Scientist: What surface of the target does this antibody Fv cover?

Colleague: Hydrophobic strand residues and neighboring acidic loops on a beta-lactamase-inhibitor-like PepSY-like domain-containing protein from Thiothrix. All structures and binding outcomes here are computer predictions rather than measurements.

Scientist: The target sequence is MKQVLLATILLGALPTALAFDTACDPLIKASEAKLAQESWHSVTETKDEKIQAIKLKGEYFVEFDGKWQKAPMDMDQAEKAAIELIKSDTIKITDCKEENPETVDGVEMMVFSYSSEMLGSGIPKTTSKLYIGKEDGLPYKTLLDQEGSMNTIKYKDISPPKI

The starting binder is VH: QVQLVQSGAEVKKPGASVKVSCKASGYTSKRNIIHWVRQAPGQGLEWIGYINPYYGITYYNQKFKNRVTMTRDTSTSTAYMELSRLRSEDTAVYYCARVRNLGQFFFPAFDIWGQGTTLTVSS VL: DIQMTQSPSSLSASVGDRVTITCKASQSLSKKKPLLVNWYQQKPGKAPKLLIYANSLLLSGVPSRFSGSGSGTDFTLTISPVQAEDFATYYCQQGSGDTWTFGAGTKLELK

This is the structural model for those sequences.
């Protein structure tokens, strides 16, 4: 298994390949919008585990098992690298479809479903739902239904973690 | 609490096979990867391979590729490693170990280890 | 395959000392795919225990006297100050997807 999966999880959702389906463009635009943000707080949960990450004032922090620490890498650089893997069709994005819009915590969302796979990795195709704010184009939520994994992202009122 | 509990010690003759079990408890996700690592007496740690128990996908260290088979039983949360055509050099403690996988997040580290299964291969 | 060369093979220290154990990888990955190294402690007759993962992240419950650092091909584990319970063997390890390799180990002994 390749270490690229760390970057994939932290990104929540990954944009489309250049050679493919313009229906997948919202993924790229959402990731680019997030990359432009000076701060964010990302939470990923399964029924067994919870992890968090914060970008604040040019620094990145991760929380595993209740312990906040400085991230071992530049998370925006990792997200940019994952975008390049999608653009090169190394991470293949397919089955892109806009679902019925939803309101999440008072914010109107475009809901976007897609499938992803990395050819040659031995990991089969996985499906996701991405929630993008209609007014700001930012990703707020990603569901990975097959795994019971949920990612949520906040962009306002981000507090420094206690290290 | 998260545990990996392994089957008991084995004594085998050269040329035989051994099958070691590793039962996971304390977590429900089937995506966590189970690795196998061995340690010969007085020696360091040697990686054998892994199984993704959700997909049944395996990957083996080339040193063992022709002699090792990893399987799982998802209904019992148990992974298995079988090593065939045993030699005296296969005498070691065999560990299973977990790598956490939260779908889109993956740190390639062995955070929980089984207690070990001692294999003795002697004539 | 990425080989991990760990040094020293053994090291004597007193309680209160600062010790540093190093691990050197035979090759780096790309800038976009950094090599991530984990550190384990093993006491005789016991399974290894994870201390540090992804170069510098402490596993929950591991004392802050343990720290990890490094990038590229050069990685270190530092114990400061050494305590009586820290006399053990330490292993570095990397998993780059295709292969997973350990250093040969460093035995930390009471001087």
């Amino acid at each position: 298994m390749k270490q690229v999966l760390l970057a994939t999880i932290l990104l929540g959702a990954l944009p489309t390949a250049l050679a493919f389906d313009t229906a997948c463009d919202p993924l790229i635009k959402a990731s680019e919008a997030k990359l432009a943000q000076e701060s964010w707080h990302s939470v990923t949960e399964t029924k067994d585990e919870k992890i968090q990450a914060i970008k604040l004032k040019g620094e990145y922090f991760v929380e595993f098992d209740g312990k906040w620490q400085k991230a071992p890498m530049d998370m925006d650089q990792a997200e940019k690298a994952a975008i390049e893997l999608i653009k090169s069709d190394t991470i293949k994005i397919t089955d892109c479809k806009e679902e019925n819009p939803e309101t999440v915590d008072g914010v109107e969302m475009m809901v976007f479903s897609y499938s992803s796979e990395m050819l040659g990795s031995g990991i089969p195709k996985t499906t996701s739902k991405l929630y993008i704010g209609k007014e700001d184009g930012l990703p707020y939520k990603t569901l990975l239904d097959q795994e019971g994994s949920m990612n949520t992202i906040k962009y306002k009122d981000i507090s420094p973690p206690k290290i | 609490q998260v545990q990996l509990v392994q089957s008991g010690a084995e004594v085998k003759k050269p040329g035989a096979s051994v099958k070691v079990s590793c039962k996971a408890s304390g977590y429900t996700s089937k995506r966590n990867i189970i690795h196998w690592v061995r340690q010969a007496p007085g020696q360091g740690l040697e990686w054998i391979g892994y199984i993704n128990p959700y997909y049944g996908i395996t990957y083996y260290n080339q040193k063992f590729k022709n002699r090792v088979t990893m399987t799982r039983d998802t209904s019992t949360s148990t992974a298995y490693m079988e090593l065939s055509r045993l030699r005296s050099e296969d005498t070691a403690v065999y560990y299973c170990a977990r790598v956490r996988n939260l779908g889109q997040f993956f740190f390639p580290a062995f955070d929980i280890w089984g207690q070990g299964t001692t294999l003795t291969v002697s004539s | 395959d990425i080989q991990m060369t760990q040094s020293p093979s053994s090291l004597s220290a007193s309680v209160g000392d600062r010790v540093t154990i190093t691990c050197k990888a035979s090759q780096s990955l790309s800038k976009k795919k950094p090599l991530l190294v984990n550190w384990y402690q093993q006491k005789p007759g016991k399974a290894p225990k994870l201390l540090i993962y992804a170069n510098s992240l402490l596993l929950s419950g591991v004392p802050s006297r343990f720290s990890g650092s490094g990038s590229g091909t050069d990685f270190t584990l530092t114990i400061s100050p050494v305590q009586a319970e820290d006399f053990a063997t330490y292993y570095c390890q990397q998993g780059s997807g295709d292969t997973w390799t350990f250093g040969a180990g460093t035995k930390l002994e009471l001087k």

Colleague: Numbering is sequential along each chain. Binder residues carry VH or VL; the rest belong to the target. Each round is compared with the template, the best design so far.

Scientist: Round one changes VH Tyr54 to Arg and VL Leu57 to Glu. The tyrosine grazes Glu147; the leucine rests against Val62, Phe64, Gln69 and Pro72. Does the binder hold on any differently?

Colleague: Yes, its predicted hold weakens, with no reliable pose to inspect. A charge probably suits the leucine's largely hydrophobic patch poorly, though either replacement could be responsible.

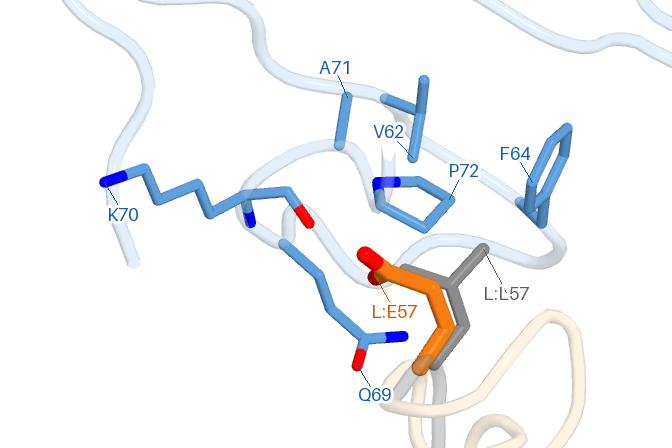
VL Leu57 to Glu, laid onto the template's pose near Val62, Phe64 and Pro72, with the old side chain gray, the new one orange and target residues blue. These views use one predicted model apiece and draw its polar contacts as dashes; the text follows the consensus of the predictions, so the two can differ.

Scientist: What happens with VH Ile33 to Trp and VH Gln104 to Thr? The isoleucine has no steady contact; the glutamine brushes the target's N-terminal stretch, Thr142 and Leu144.

Colleague: Predicted binding stays put, as does the template. In a shifted pose, the tryptophan meets Ile123 and the threonine hydrogen-bonds to Thr44, so new contacts needn't bring a gain.

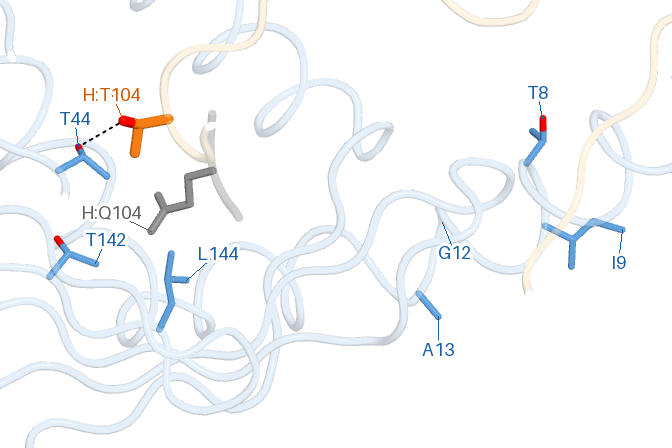
VH Gln104 to Thr, near Thr44, Thr142 and Leu144.

Scientist: VH Ser29 makes a backbone hydrogen bond with Asp48. Which way do VH Ser29 to Asn and VH Gln104 to Tyr push binding?

Colleague: Nowhere, by prediction, so neither is kept. The pose shifts and the tyrosine lies against Thr142 and Leu144. The Asp48 bond survives, plausibly because backbone bonds depend little on the side chain.

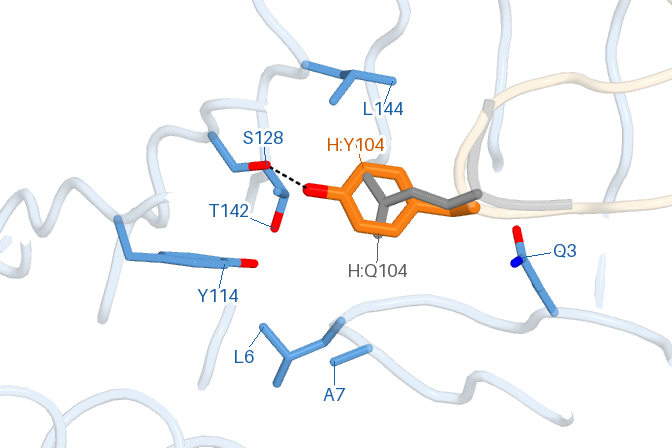
VH Gln104 to Tyr, near Tyr114, Thr142 and Leu144.

Scientist: VH Tyr55 leans on Pro124 and hydrogen-bonds to Glu147. Are VH Tyr55 to Gly and VL Leu57 to Asn likely to make the binder stickier?

Colleague: No, it is predicted to be far less sticky, and the template stays. The pose is uncertain, but the pair may strip packing from both chains at once.

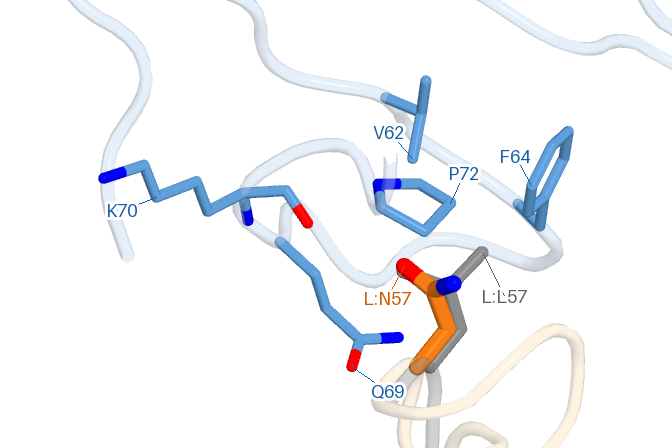
VL Leu57 to Asn, laid onto the template's pose near Val62, Phe64 and Pro72.

Scientist: Is binding worse or better with VH Tyr55 to Pro and VL Ser56 to Tyr? The serine skims Gln69, Lys70 and Pro72.

Colleague: Worse in the model, so both are dropped. No dependable pose emerges. Losing the tyrosine's ring and hydroxyl would fit this round and the previous one, though neither isolates it.

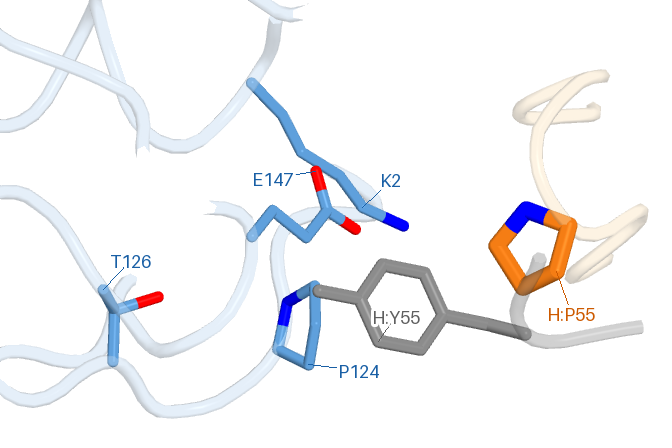
VH Tyr55 to Pro, near Pro124 and Glu147.

Scientist: VH Leu102 sits against Glu49. Is VH Leu102 to Glu with VL Leu57 to Gln an upgrade or a downgrade?

Colleague: A predicted downgrade, also dropped. Without a trustworthy pose, I can only suspect repulsion from Glu49, poorer packing around Val62, or both.

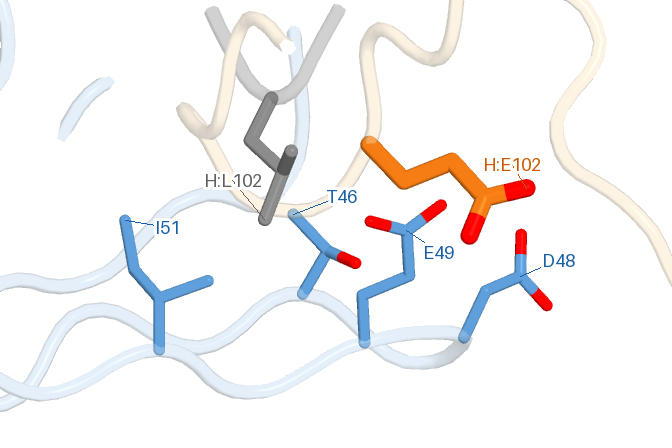
VH Leu102 to Glu, laid onto the template's pose near Asp48, Glu49 and Ile51.

Scientist: If we swap only VH Tyr54 to His, at the edge of Glu147, does the hold change?

Colleague: Not really; it is predicted to match the template, which stays. The histidine finds no lasting contact, while the pose shifts and VL Leu36 reaches Met73. That tyrosine apparently contributes little.

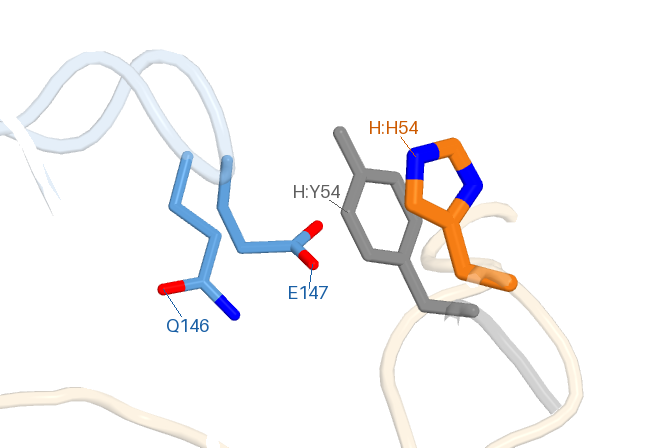
VH Tyr54 to His, near Gln146 and Glu147.

Scientist: What happens with VH Gln104 to His, loosely beside Leu144, and VL Leu57 to His, on the Val62 patch?

Colleague: Computed binding goes down, so neither stays. The pose is unresolved, but a polar ring may be a poor substitute for leucine on that patch.

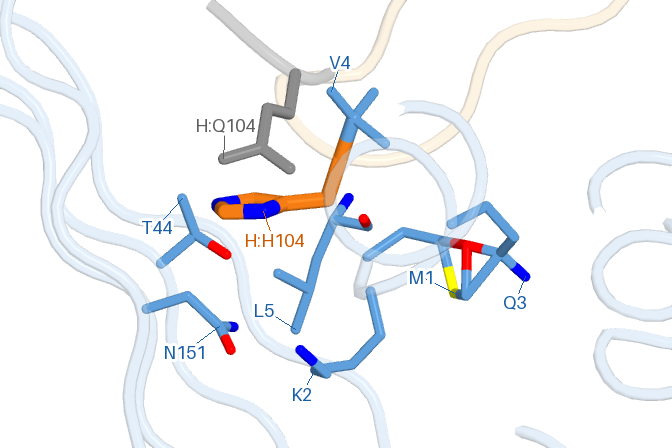
VH Gln104 to His, near Val4, Leu5 and Thr44.

Scientist: VL Lys32 lies against Ala81. In which direction do VH Gln104 to Ile and VL Lys32 to Tyr push binding?

Colleague: Upward, by prediction, and this becomes the template. In a shifted pose, the isoleucine presses on Leu144 and the tyrosine covers Ala81 and Glu84 on a helix. Both plausibly improve packing, so the credit can't be assigned.

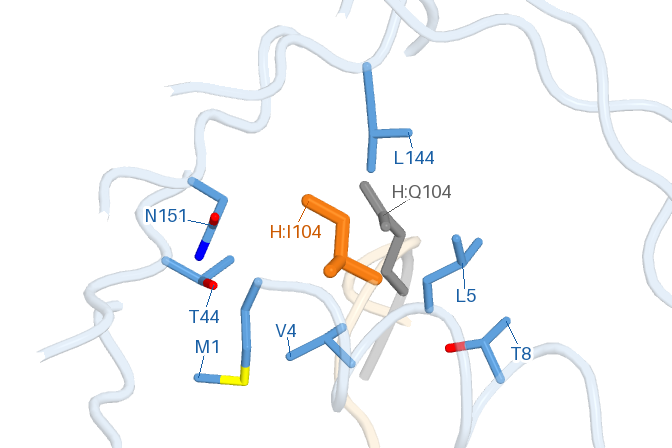
VH Gln104 to Ile, near Leu5, Thr44 and Leu144.

Scientist: VL Leu58 now touches Lys67 and makes a backbone hydrogen bond with Gln69. Is VL Leu58 to Tyr likely to be stickier?

Colleague: No, less sticky in the model, so leucine stays. The tyrosine keeps those contacts and adds packing on Gln69, and VL Ser60 gains a backbone hydrogen bond with Asp65. But the pose shifts and VH Arg100 loses its salt bridge to Asp65, which may outweigh those gains.

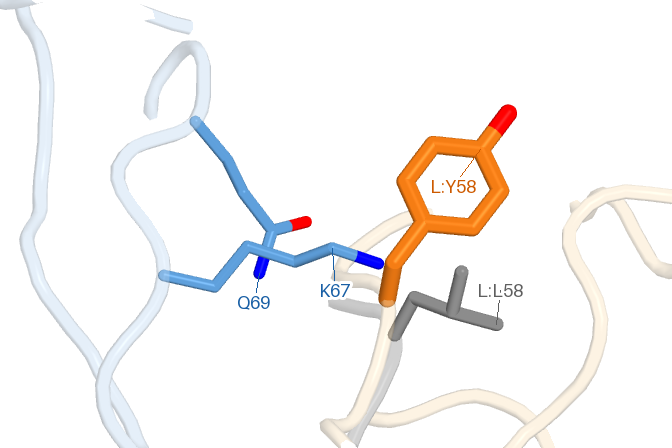
VL Leu58 to Tyr, near Lys67 and Gln69.

Scientist: Is binding worse or better with VH Gly103 to Leu and VL Tyr32 to Gly? The glycine grazes Val4 and Leu144; the tyrosine covers Ala81 and Glu84.

Colleague: Neither; predicted binding is about the same, and the template stands. In a different pose, the leucine meets Thr44 while VL Gly32 has no steady partner. A gain may offset a loss.

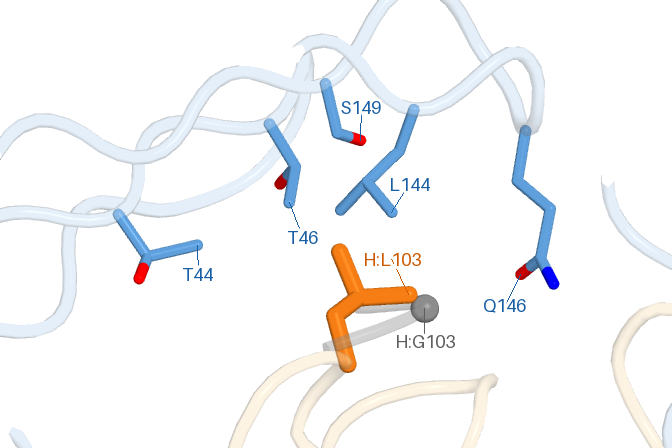
VH Gly103 to Leu, near Thr44, Thr46 and Leu144.

Scientist: And VL Tyr32 to Asp alone, on that same helix: upgrade or downgrade?

Colleague: A computed downgrade, so tyrosine remains. The aspartate only brushes Gln77, Ala78 and Ala81, although VH Ile33 picks up Gly122. It probably sacrifices the ring's packing while bringing negative charge near Glu84.

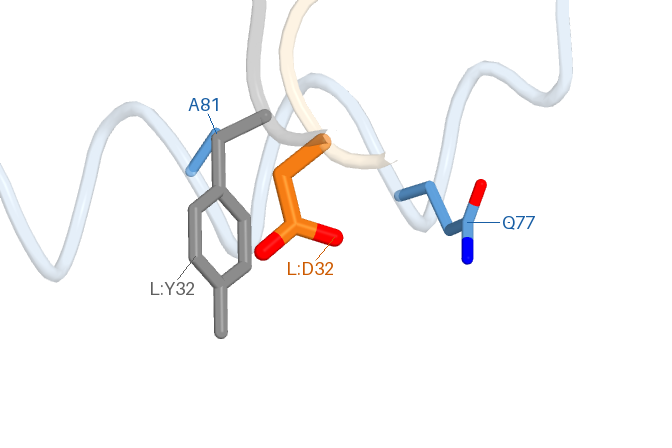
VL Tyr32 to Asp near Gln77 and Ala81, with the old binder laid onto the new pose.

Scientist: With VH Ile33 to Leu and VL Lys33 to Gly, does the binder hold on differently? Neither old residue has a steady contact.

Colleague: Yes, it is predicted to hold better, and both enter the template. The leucine just skims Ser121 and Gly122; the glycine has no stable partner. As the pose shifts, VH Lys30 forms a salt bridge with Glu147, and VH Arg31 trades packing on Glu147 for Ile123 and a salt bridge with Asp145. VH Ser29 loses its Asp48 bond. The benefit looks indirect.

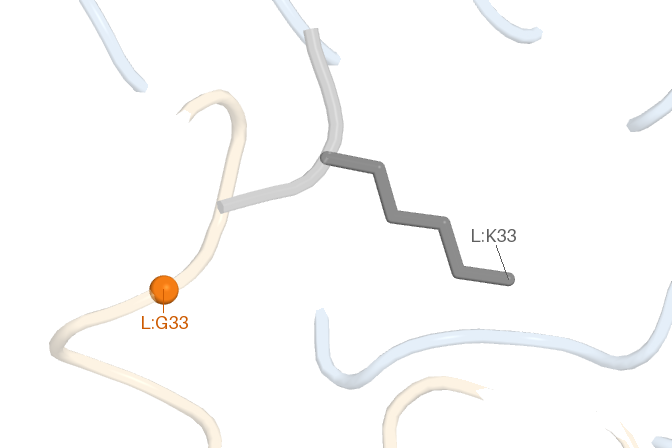
VL Lys33 to Gly, with the old binder laid onto the new pose and no target residue close enough to draw.

Scientist: What happens with VH Val99 to Glu and VH Pro108 to Ser? Neither position steadily touches the target in this template.

Colleague: Predicted binding goes up, and both are carried forward. Neither new residue makes steady contact. The pose shifts, bringing VH Tyr27 onto Lys47 and VH Phe107 onto Pro72, while VH Leu102 leaves Glu49. The contacts don't really explain the gain.

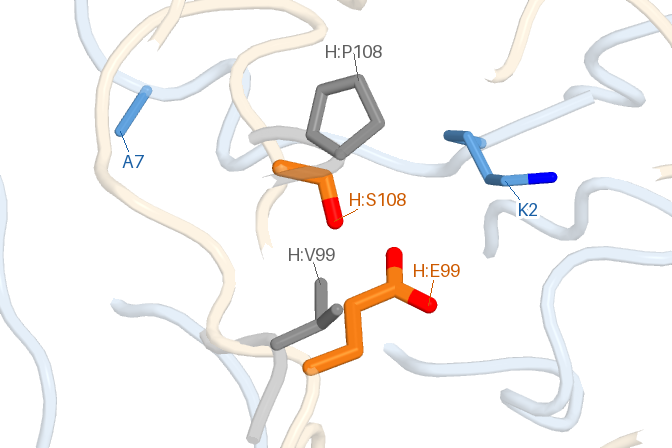
VH Pro108 to Ser and VH Val99 to Glu, with Lys2 and Ala7.

Scientist: Which way do VL Leu35 to Ile and VL Leu57 to Asp push binding? The first leucine rests on Pro72 and Met73, the second on Val62, Gln69 and Pro72.

Colleague: Sharply downward in the model, so the template stays. The isoleucine loses contact and the aspartate keeps only Pro72. The pose shifts, and VH gains some contacts while losing packing on Lys47, Gly122 and Glu147. Again, a polar replacement for VL Leu57 is a likely contributor.

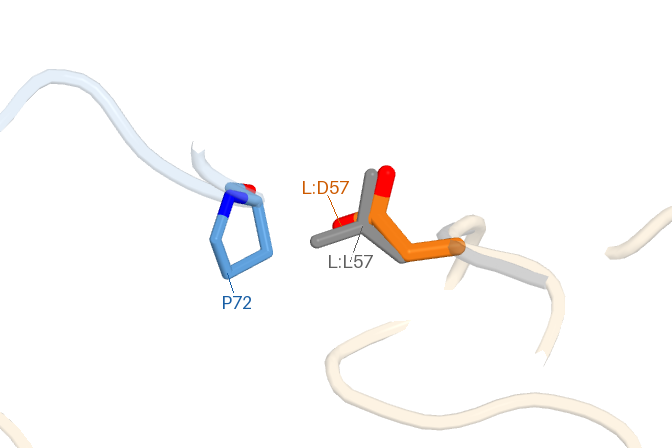
VL Leu57 to Asp near Pro72, with the old binder laid onto the new pose.

Scientist: Is VL Gly33 to Leu likely to make the binder stickier? The glycine still has no stable partner.

Colleague: Yes, predicted stickier, and it is kept. The leucine settles on Ala81 and Leu85, probably burying hydrophobic helix surface that neither glycine nor lysine engages. VL Tyr32 regains Glu84 and VL Pro34 meets Met73, while VL Leu35 leaves Pro72 and Met73.

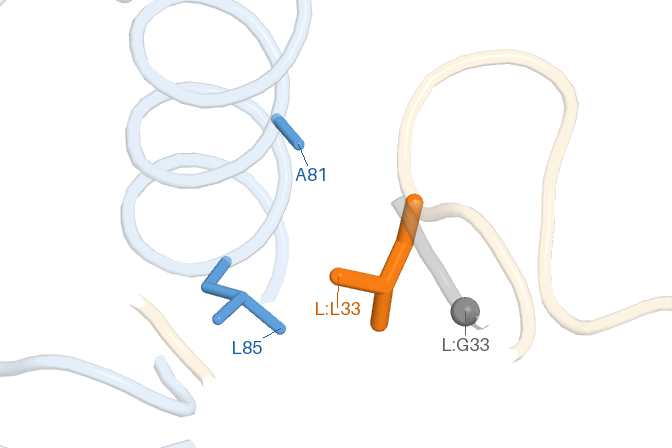
VL Gly33 to Leu near Ala81 and Leu85, with the old binder laid onto the new pose.

Scientist: Which design is best overall?

Colleague: That one, with a confidently modelled interface and far better predicted binding than the start. It carries VH Leu33, VH Glu99, VH Ile104, VH Ser108, VL Tyr32 and VL Leu33.

Its sequence is VH: QVQLVQSGAEVKKPGASVKVSCKASGYTSKRNLIHWVRQAPGQGLEWIGYINPYYGITYYNQKFKNRVTMTRDTSTSTAYMELSRLRSEDTAVYYCARERNLGIFFFSAFDIWGQGTTLTVSS VL: DIQMTQSPSSLSASVGDRVTITCKASQSLSKYLPLLVNWYQQKPGKAPKLLIYANSLLLSGVPSRFSGSGSGTDFTLTISPVQAEDFATYYCQQGSGDTWTFGAGTKLELK

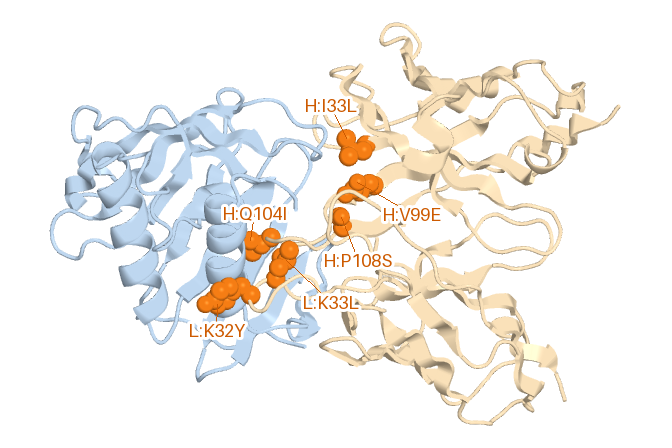
The whole final complex, target pale blue and binder pale orange, with side chains that differ from the start as orange spheres.

Scientist: So what does this target want from a binder?

Colleague: The predictions favor hydrophobic packing bordered by positive charges. VL Tyr32 and VL Leu33 cover the helix around Ala81, and single replacements support both. VL Leu57 fits Val62 and Pro72, and the VH Tyr55 ring sits on Pro124; every variant replacing either fares worse, though always alongside another replacement.

In the final model, VH Ile104 meets Ile51, VH Phe105 meets Ile9, Met75 and Ala78, and VH Phe107 meets Pro72 and Met73. Among the acidic loops, VH Arg100 pairs with Glu49 and Asp65, and VH Lys30 with Glu147.

The predictions argue against polar or charged replacements for VL Leu57, glycine or proline for VH Tyr55, aspartate for VL Tyr32, and tyrosine for VL Leu58, where extra local contact comes with the loss of a salt bridge elsewhere.